The target is a DUF1465 domain-containing protein from an Alphaproteobacteria bacterium.

Target sequence: MGDCGKYVKRAFMDDWEQDQDVDGQPFAGVTAFARSEMFTRIYDDAMQMVRDAADYLELDGQIDRNAMPDDLAPVYACESMRLTTRLMQVSAWLLAMRAVQEGELSGNDVKGSRYRLGAAEVCLGGPVRGAGLLPAQLIDLLGTSRRLYERVARLDGLLFDDVTGDSNANPVDQHLNRLAQAFNRKEE

Starting binder sequence: MEDLLSILLNDHLTNEKFLKIIGEDLSDLEEKGFGEEEKEILERLYKNTKKILKFYKKSEDFLKKKEK

The two are predicted to dock like this:
Amino acid sequence: MGDCGKYVKRAFMDDWEQDQDVDGQPFAGVTAFARSEMFTRIYDDAMQMVRDAADYLELDGQIDRNAMPDDLAPVYACESMRLTTRLMQVSAWLLAMRAVQEGELSGNDVKGSRYRLGAAEVCLGGPVRGAGLLPAQLIDLLGTSRRLYERVARLDGLLFDDVTGDSNANPVDQHLNRLAQAFNRKEE
Amino acid sequence: MEDLLSILLNDHLTNEKFLKIIGEDLSDLEEKGFGEEEKEILERLYKNTKKILKFYKKSEDFLKKKEK
């Protein structure tokens, strides 16, 4: 009954949503997602992007840094750190999902853990002023990494958030209340 | 830009802790049969984060001198 119906296109794209869960295990959808062609494509795209980013930063990025005007250097550093933060977050998430695929973690292990996608404030923030003057390779990596992060963030919410809860109002309400209480906790 | 840089530096210190956790998690998953290529690539990315911090620190010192 989860209200993932608006995103059932993922299941249609994988053509496995009609295959029914074989049991009532929690997060059976997570395991099915982890075995899907969609996940495999996202995983492969992400690892290639991490490879491309590492190659850039080690090779042409060194040349770019050596030639970087001093007043642009902080912009380069900030955006490079945003790039690496995005890719680390996505990679950790995808590796956790592979661990679920292989039976080394359960979906419940991922739901309540440090493996959830994080650092949204940094990763979804707009480019700093001057980012348009950065080297073209870095600009391209920043664009593609943002789109990847956004896609994974949407998947993370669909798979693990209870906040879509018109099918699960009572448990979702309790979960939301606990999260709100945690954020409203006095920090002195 | 300084506000964002402050946030990124603050988050990077938190991310350094997070990157350490990822390194530990990758080590555990490797013992259970995870791909070694993925671990190598992520370690390369982690090392580049440290290079970027060094580059920023160097540029910060230079900019402070120009302000004088």
């Amino acid at each position: 009954m989860g209200d993932c119906g608006k995103y059932v296109k993922r299941a249609f794209m994988d053509d496995w949503e009609q295959d029914q869960d074989v049991d009532g295990q929690p997060f059976a959808g997570v395991t099915a997602f982890a075995r899907s062609e969609m996940f495999t494509r996202i995983y492969d795209d992400a690892m290639q992007m991490v490879r491309d980013a590492a190659d850039y930063l080690e090779l042409d990025g060194q040349i770019d840094r050596n030639a970087m005007p001093d007043d642009l250097a902080p912009v380069y550093a900030c955006e490079s750190m945003r790039l690496t933060t995005r890719l680390m977050q996505v990679s950790a998430w995808l590796l956790a999902m592979r661990a679920v695929q292989e039976g080394e973690l359960s979906g419940n292990d991922v739901k309540g853990s440090r493996y959830r996608l994080g650092a949204a404030e940094v990763c979804l923030g707009g480019p700093v002023r001057g980012a348009g003057l950065l080297p073209a390779q870095l600009i391209d990596l920043l664009g593609t990494s943002r789109r990847l992060y956004e896609r994974v963030a949407r998947l993370d919410g669909l798979l693990f958030d209870d906040v879509t809860g018109d099918s699960n109002a009572n448990p979702v309400d309790q979960h939301l209340n606990r999260l709100a209480q945690a954020f409203n906790r006095k920090e002195e | 830009m300084e506000d964002l840089l402050s946030i990124l530096l603050n988050d990077h210190l938190t991310n350094e802790k997070f990157l350490k956790i990822i390194g530990e998690d990758l080590s555990d998953l490797e013992e259970k049969g995870f791909g070694e290529e993925e671990k190598e690539i992520l370690e390369r990315l982690y090392k580049n984060t440290k290079k970027i911090l060094k580059f920023y620190k160097k540029s910060e010192d230079f900019l402070k001198k120009k302000e004088k």

The structures and all effects on binding described here come from a structure prediction model, so they are plausible estimates and not measurements.

The first variant is L8R. Leu8, on the binder's first helix, lies against target Cys78, Met81 and Val122. The modelled interaction is essentially unchanged, and the starting design stays the incumbent. Arg8 only grazes those residues and target Arg82, so the leucine's snug fit seems dispensable in this pose.

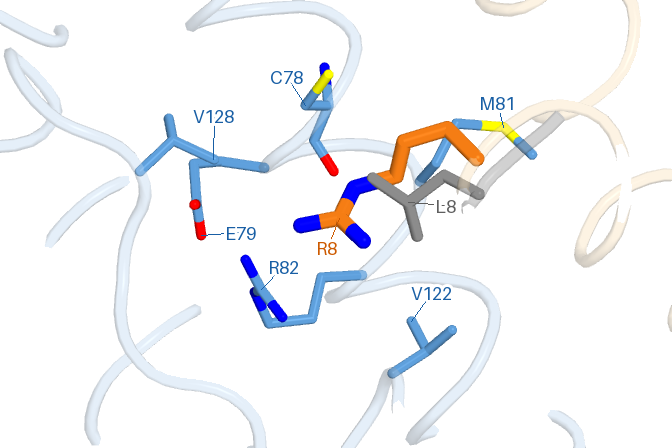
L8R near target Cys78, Met81, Arg82 and Val122, with the old side chain gray, the new one orange and the target's residues blue. The close-ups each come from a single predicted structure, whose polar contacts are dashed; the text goes by what most predictions agree on, which may be fewer bonds.

Near the end of the binder's second helix, L63V shortens a leucine that rests on target Pro74. The calculation has no real preference, and the swap is dropped. Val63 hardly reaches the proline, which suggests that this peripheral contact counts for little.

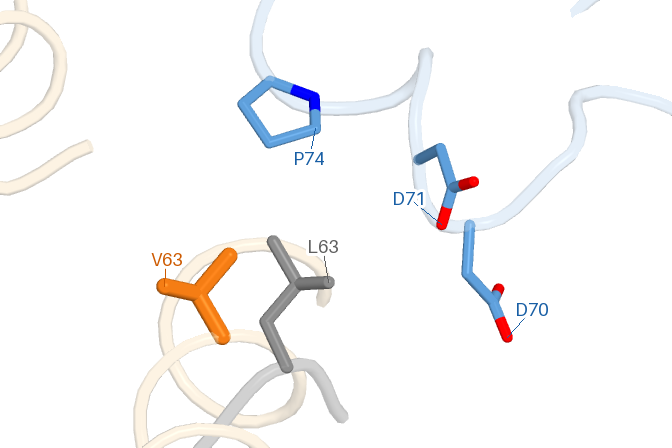
L63V with target Asp70, Asp71 and Pro74.

Next come N15I, R44K, I52G and L63F together. Binder Asn15 brushes target Thr85 and Gln89, while Arg44 lies on target Ala54 and forms salt bridges with Asp55 and Glu58. Binder Ile52 nestles among target Leu57, Ala77, Ser80 and Met81, and Leu63 meets the target's Pro74. The modelled interaction gets much weaker, and no reliable pose emerges. I52G is a natural suspect, since glycine removes the packing side chain and destabilizes helices, but the four swaps cannot be separated.

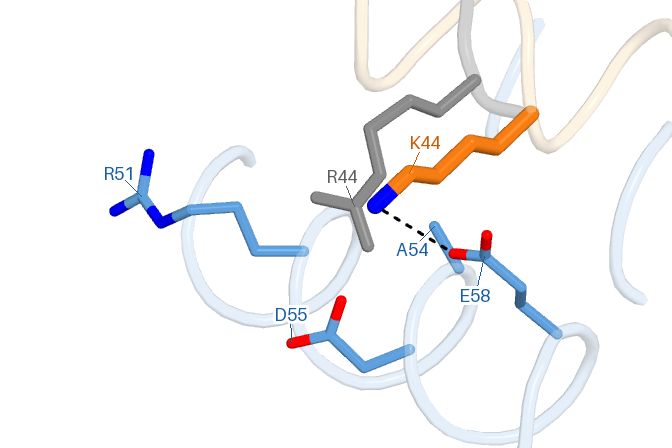
R44K with target Arg51, Ala54, Asp55 and Glu58.

L45I and F55Q alter two hydrophobic contacts on the second helix. Binder Leu45 sits against target Val50, Leu87 and Met88, and Phe55 spreads across target Arg65, Met68, Ala73, Tyr76 and Ala77. The pair is disfavored by the calculation. The binder's placement is too uncertain to read new contacts, so either the altered branching at 45 or the missing ring at 55 could be responsible.

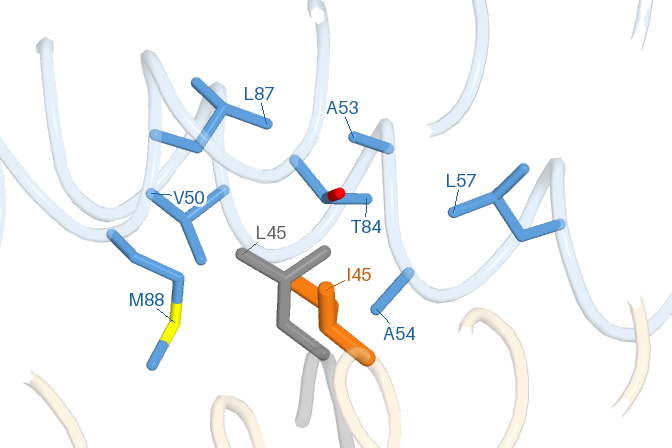
L45I with target Val50, Leu57, Thr84, Leu87 and Met88.

Another variant combines D11W, N15L, L42N and F55Y. Binder Asp11 and Asn15 make only glancing contacts, with target Val122 and with Thr85 and Gln89 respectively. Binder Leu42 touches target Ser91, and Phe55 covers the target patch around Tyr76. The modelled interaction weakens, again without a dependable pose. A polar residue at 42 may suit its largely nonpolar surroundings poorly, though the other swaps could equally be at fault.

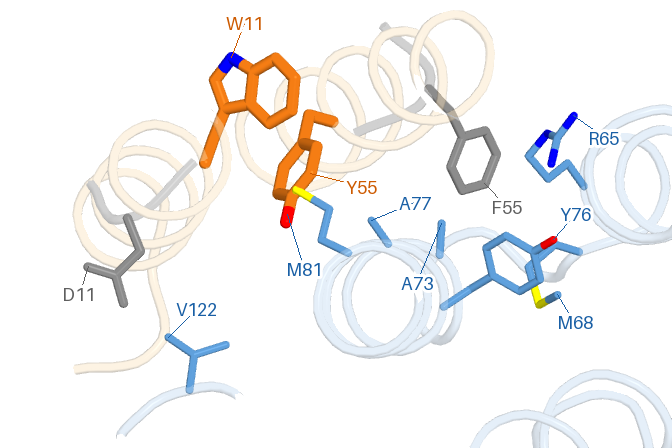
F55Y and D11W laid onto the earlier design's pose, with target Arg65, Tyr76, Met81 and Val122.

F55Q then appears alone, removing the ring that spans target Arg65, Met68, Ala73, Tyr76 and Ala77. The prediction comes out about level, and the starting design remains the incumbent. Gln55 hydrogen-bonds to target Arg65, perhaps compensating for the lost packing. This points to L45I, alone or in combination, as the trouble in the earlier pair.

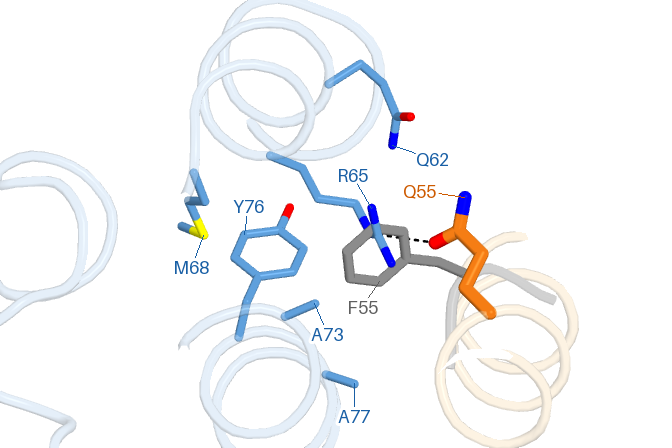
F55Q with target Arg65, Met68, Ala73, Tyr76 and Ala77.

F18E puts an acid on the first helix, where Phe18 only skims target Ala92 and Arg114. The modelled interaction gets much stronger, and this variant becomes the incumbent. Glu18 lies against target Ala119, and the pose shifts: binder Leu8 trades target Val122 for Pro74, Asp11 reaches target Cys78, and Asn15 meets target Met81. No salt bridge from Glu18 accounts for the gain. Possibly, losing a bulky, poorly engaged ring lets the helix settle better.

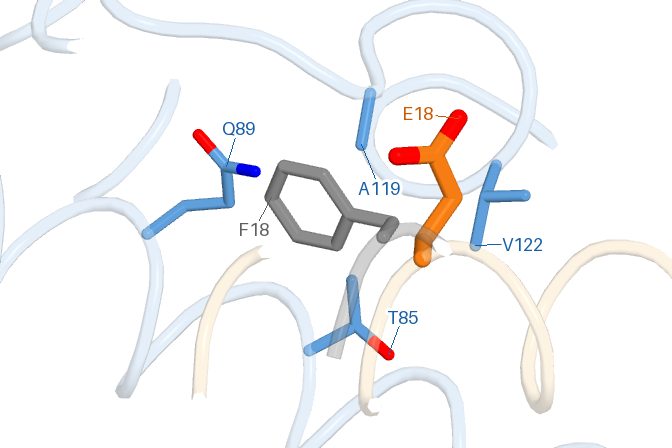
F18E with target Thr85, Gln89, Ala119 and Val122, the old binder laid onto the new pose.

On this background come I22H and L42T. Binder Ile22 is seated on target Met88, Gln89 and Ala92, and Leu42 on target Val50 and Ser91. The calculation strongly disfavors the combination. His22 ends up at target Tyr115, Thr42 scarcely touches the target, and the pose moves, undoing the recently gained contacts of binder residues 8, 11 and 15. Both swaps bring polarity into a hydrophobic stretch, which probably explains the loss, though their shares are unknown.

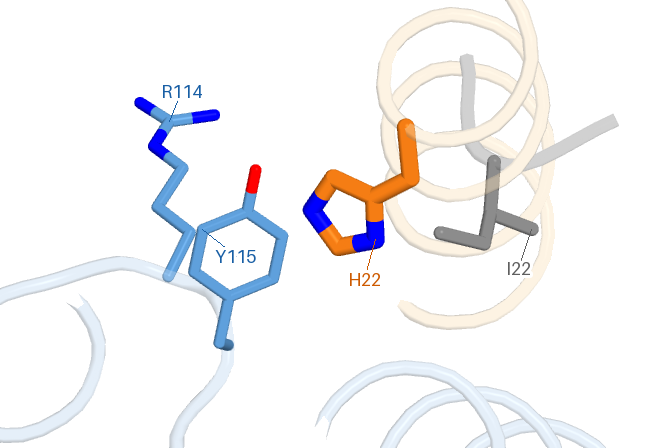
I22H with target Arg114 and Tyr115, the old binder laid onto the new pose.

N15R, E18K, L26I and G35P arrive together. In the incumbent, Asn15 contacts target Met81 and Val122, Glu18 target Ala119, and Leu26 target Met88 and Ala92, while Gly35 in the binder's loop just brushes target Leu95. The result is a weaker modelled interaction. Pro35 finds target Arg98, but the other three new residues make no lasting contact. Added positive charge may be unwelcome near the target's Arg114 and Arg116, although no swap is isolated here.

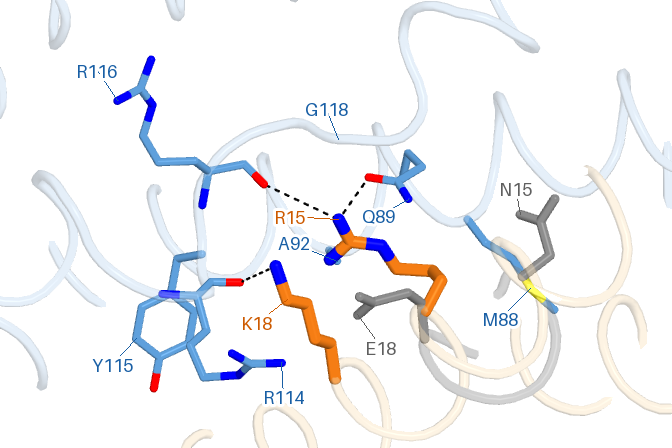
N15R and E18K with target Met88, Gln89, Arg114 and Arg116, the old binder laid onto the new pose.

The next variant pairs N10H with D25I. Binder Asn10 has no consistent partner, whereas Asp25 lies against target Arg114 and Tyr115 and forms a salt bridge with the arginine. The calculation favors the pair, and both swaps are carried forward. His10 hydrogen-bonds to target Glu121. Ile25 keeps the packing on target Arg114 and Tyr115, and binder Glu24 picks up a salt bridge to that arginine, though binder Asp28 loses one. The gain could come from the new hydrogen bond, from a nonpolar surface beside the tyrosine ring, or from both.

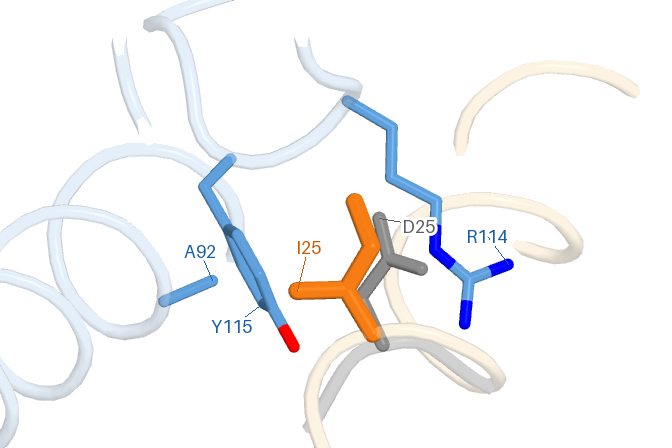
D25I with target Ala92, Arg114 and Tyr115.

Y56A strips the ring from binder Tyr56, which leans on target Ala77. The modelled interaction strengthens, giving a new incumbent. Ala56 touches target Met81, binder Asp11 reaches target Arg82, and binder Asn15 hydrogen-bonds to target Thr84 and the backbone of Met81. A few contacts elsewhere lapse. The small, helix-friendly alanine plausibly lets the binder sit closer to this target helix.

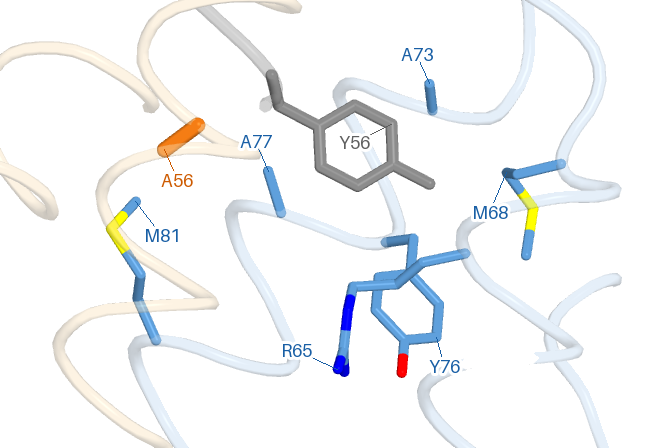
Y56A with target Ala73, Tyr76, Ala77 and Met81.

N15V, L19V, I41D and F62Y follow as a set. Binder Asn15 hydrogen-bonds to target Met81, Thr84 and Thr85, and Leu19 rests on target Met88. Binder Ile41 contacts target Val50 and Arg51, and Phe62 target Asp70. This set is favored by the calculation and becomes the incumbent. Val15 exchanges the hydrogen bonds for packing against target Met81 and Val122, while Val19 has no stable contact. Asp41 forms a salt bridge with target Arg51, and the Tyr62 hydroxyl adds a hydrogen bond to target Asp71. These pairings make chemical sense, but none can be credited individually.

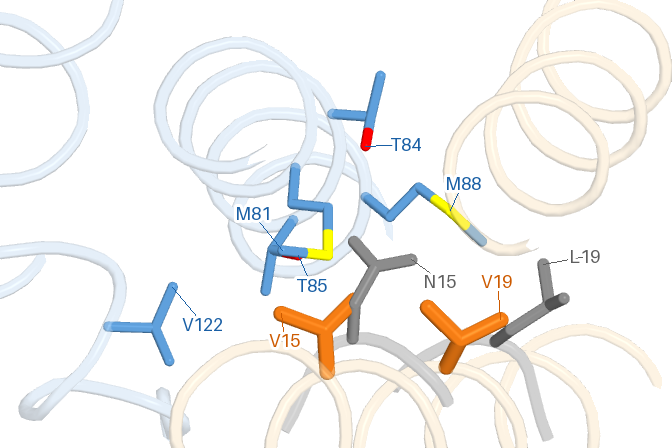
N15V and L19V with target Met81, Thr84, Thr85, Met88 and Val122.

H12R is then combined with F55Q. Binder His12 touches target Met81, and Phe55 covers target Arg65, Ala73, Tyr76 and Ala77. The modelled interaction barely moves, so the incumbent stands. Arg12 still lies on the methionine and Gln55 again hydrogen-bonds to target Arg65, suggesting that both sites accept more than one kind of side chain.

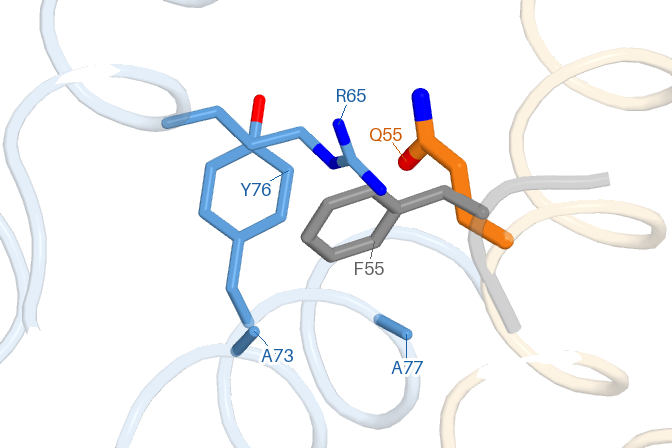
F55Q with target Arg65, Ala73, Tyr76 and Ala77.

D11I and I52L replace binder Asp11, now in a salt bridge with target Arg82, and Ile52, which sits among target Leu57, Ser80 and Met81. The calculation is indifferent, and neither swap is kept. Ile11 packs against target Cys78, Met81 and Val122, while Leu52 retains target Leu57 and Ser80 and exchanges Met81 for Arg65. Binder His12 and Val15 each lose a contact, so gains and losses may simply cancel.

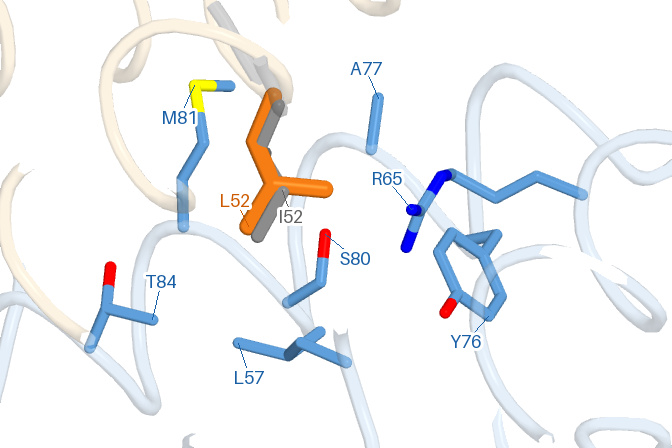
I52L with target Leu57, Arg65, Ser80 and Met81.

With K32M and N48V, the residues replaced are binder Lys32, which lies on target Leu105, and Asn48, which touches target Leu57 and hydrogen-bonds to Glu58. Predicted binding stays about the same, and the incumbent is retained. Met32 and Val48 preserve the contacts with the two target leucines. The hydrogen bond disappears without evident cost, perhaps because binder Arg44 also engages target Glu58.

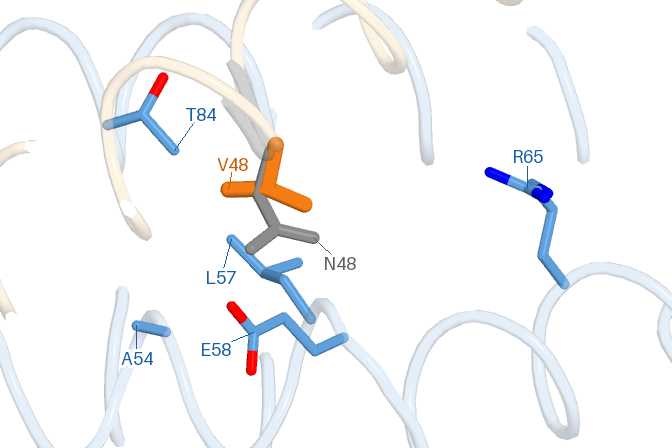
N48V with target Ala54, Leu57, Glu58 and Arg65.

The best design overall carries N10H, N15V, F18E, L19V, D25I, I41D, Y56A and F62Y. Its modelled interaction is much stronger than that of the starting design, and its interface is predicted with confidence.

Final binder sequence: MEDLLSILLHDHLTVEKEVKIIGEILSDLEEKGFGEEEKEDLERLYKNTKKILKFAKKSEDYLKKKEK

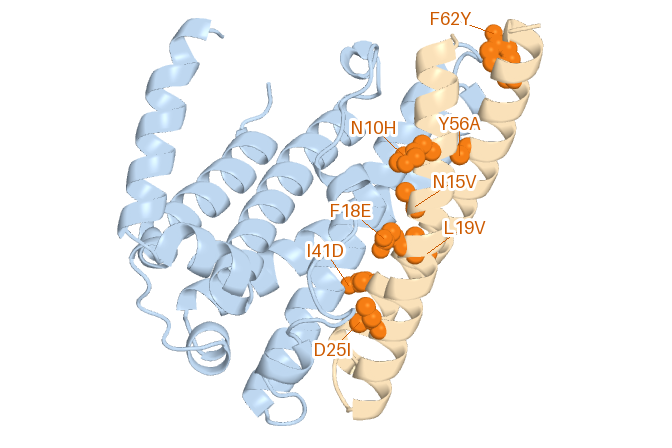
The final complex, with the target pale blue, the binder pale orange and the side chains that differ from the start as orange spheres.

For this target, the predictions favor two binder helices with a nonpolar face covering the target surface from Met81 through Met88 to Leu95, along with Val50 and Leu57. Binder Ile22, Leu42, Leu45 and Ile52 appear to carry that core and are best kept aliphatic, with leucine preferred at 45 and either isoleucine or leucine tolerated at 52. The clearest single-swap gains come from replacing aromatic rings, with glutamate at binder position 18 and alanine at 56.

Around the core, the favored designs match polar groups to the target: binder His10 to Glu121, Glu24 to Arg114, Asp41 to Arg51, Arg44 to Asp55 and Glu58, and Tyr62 to Asp71. They also place binder Val15 against target Met81 and Ile25 against target Tyr115, though the support for all of these comes from combined swaps or from contacts alone. Binder positions 8, 11, 12, 32, 48, 55 and 63 tolerate the substitutions in the level variants. The calculations argue against polar residues at binder positions 22 and 42, glycine at 52 and positive charge at 15 and 18, with the caveat that each appears only alongside other swaps.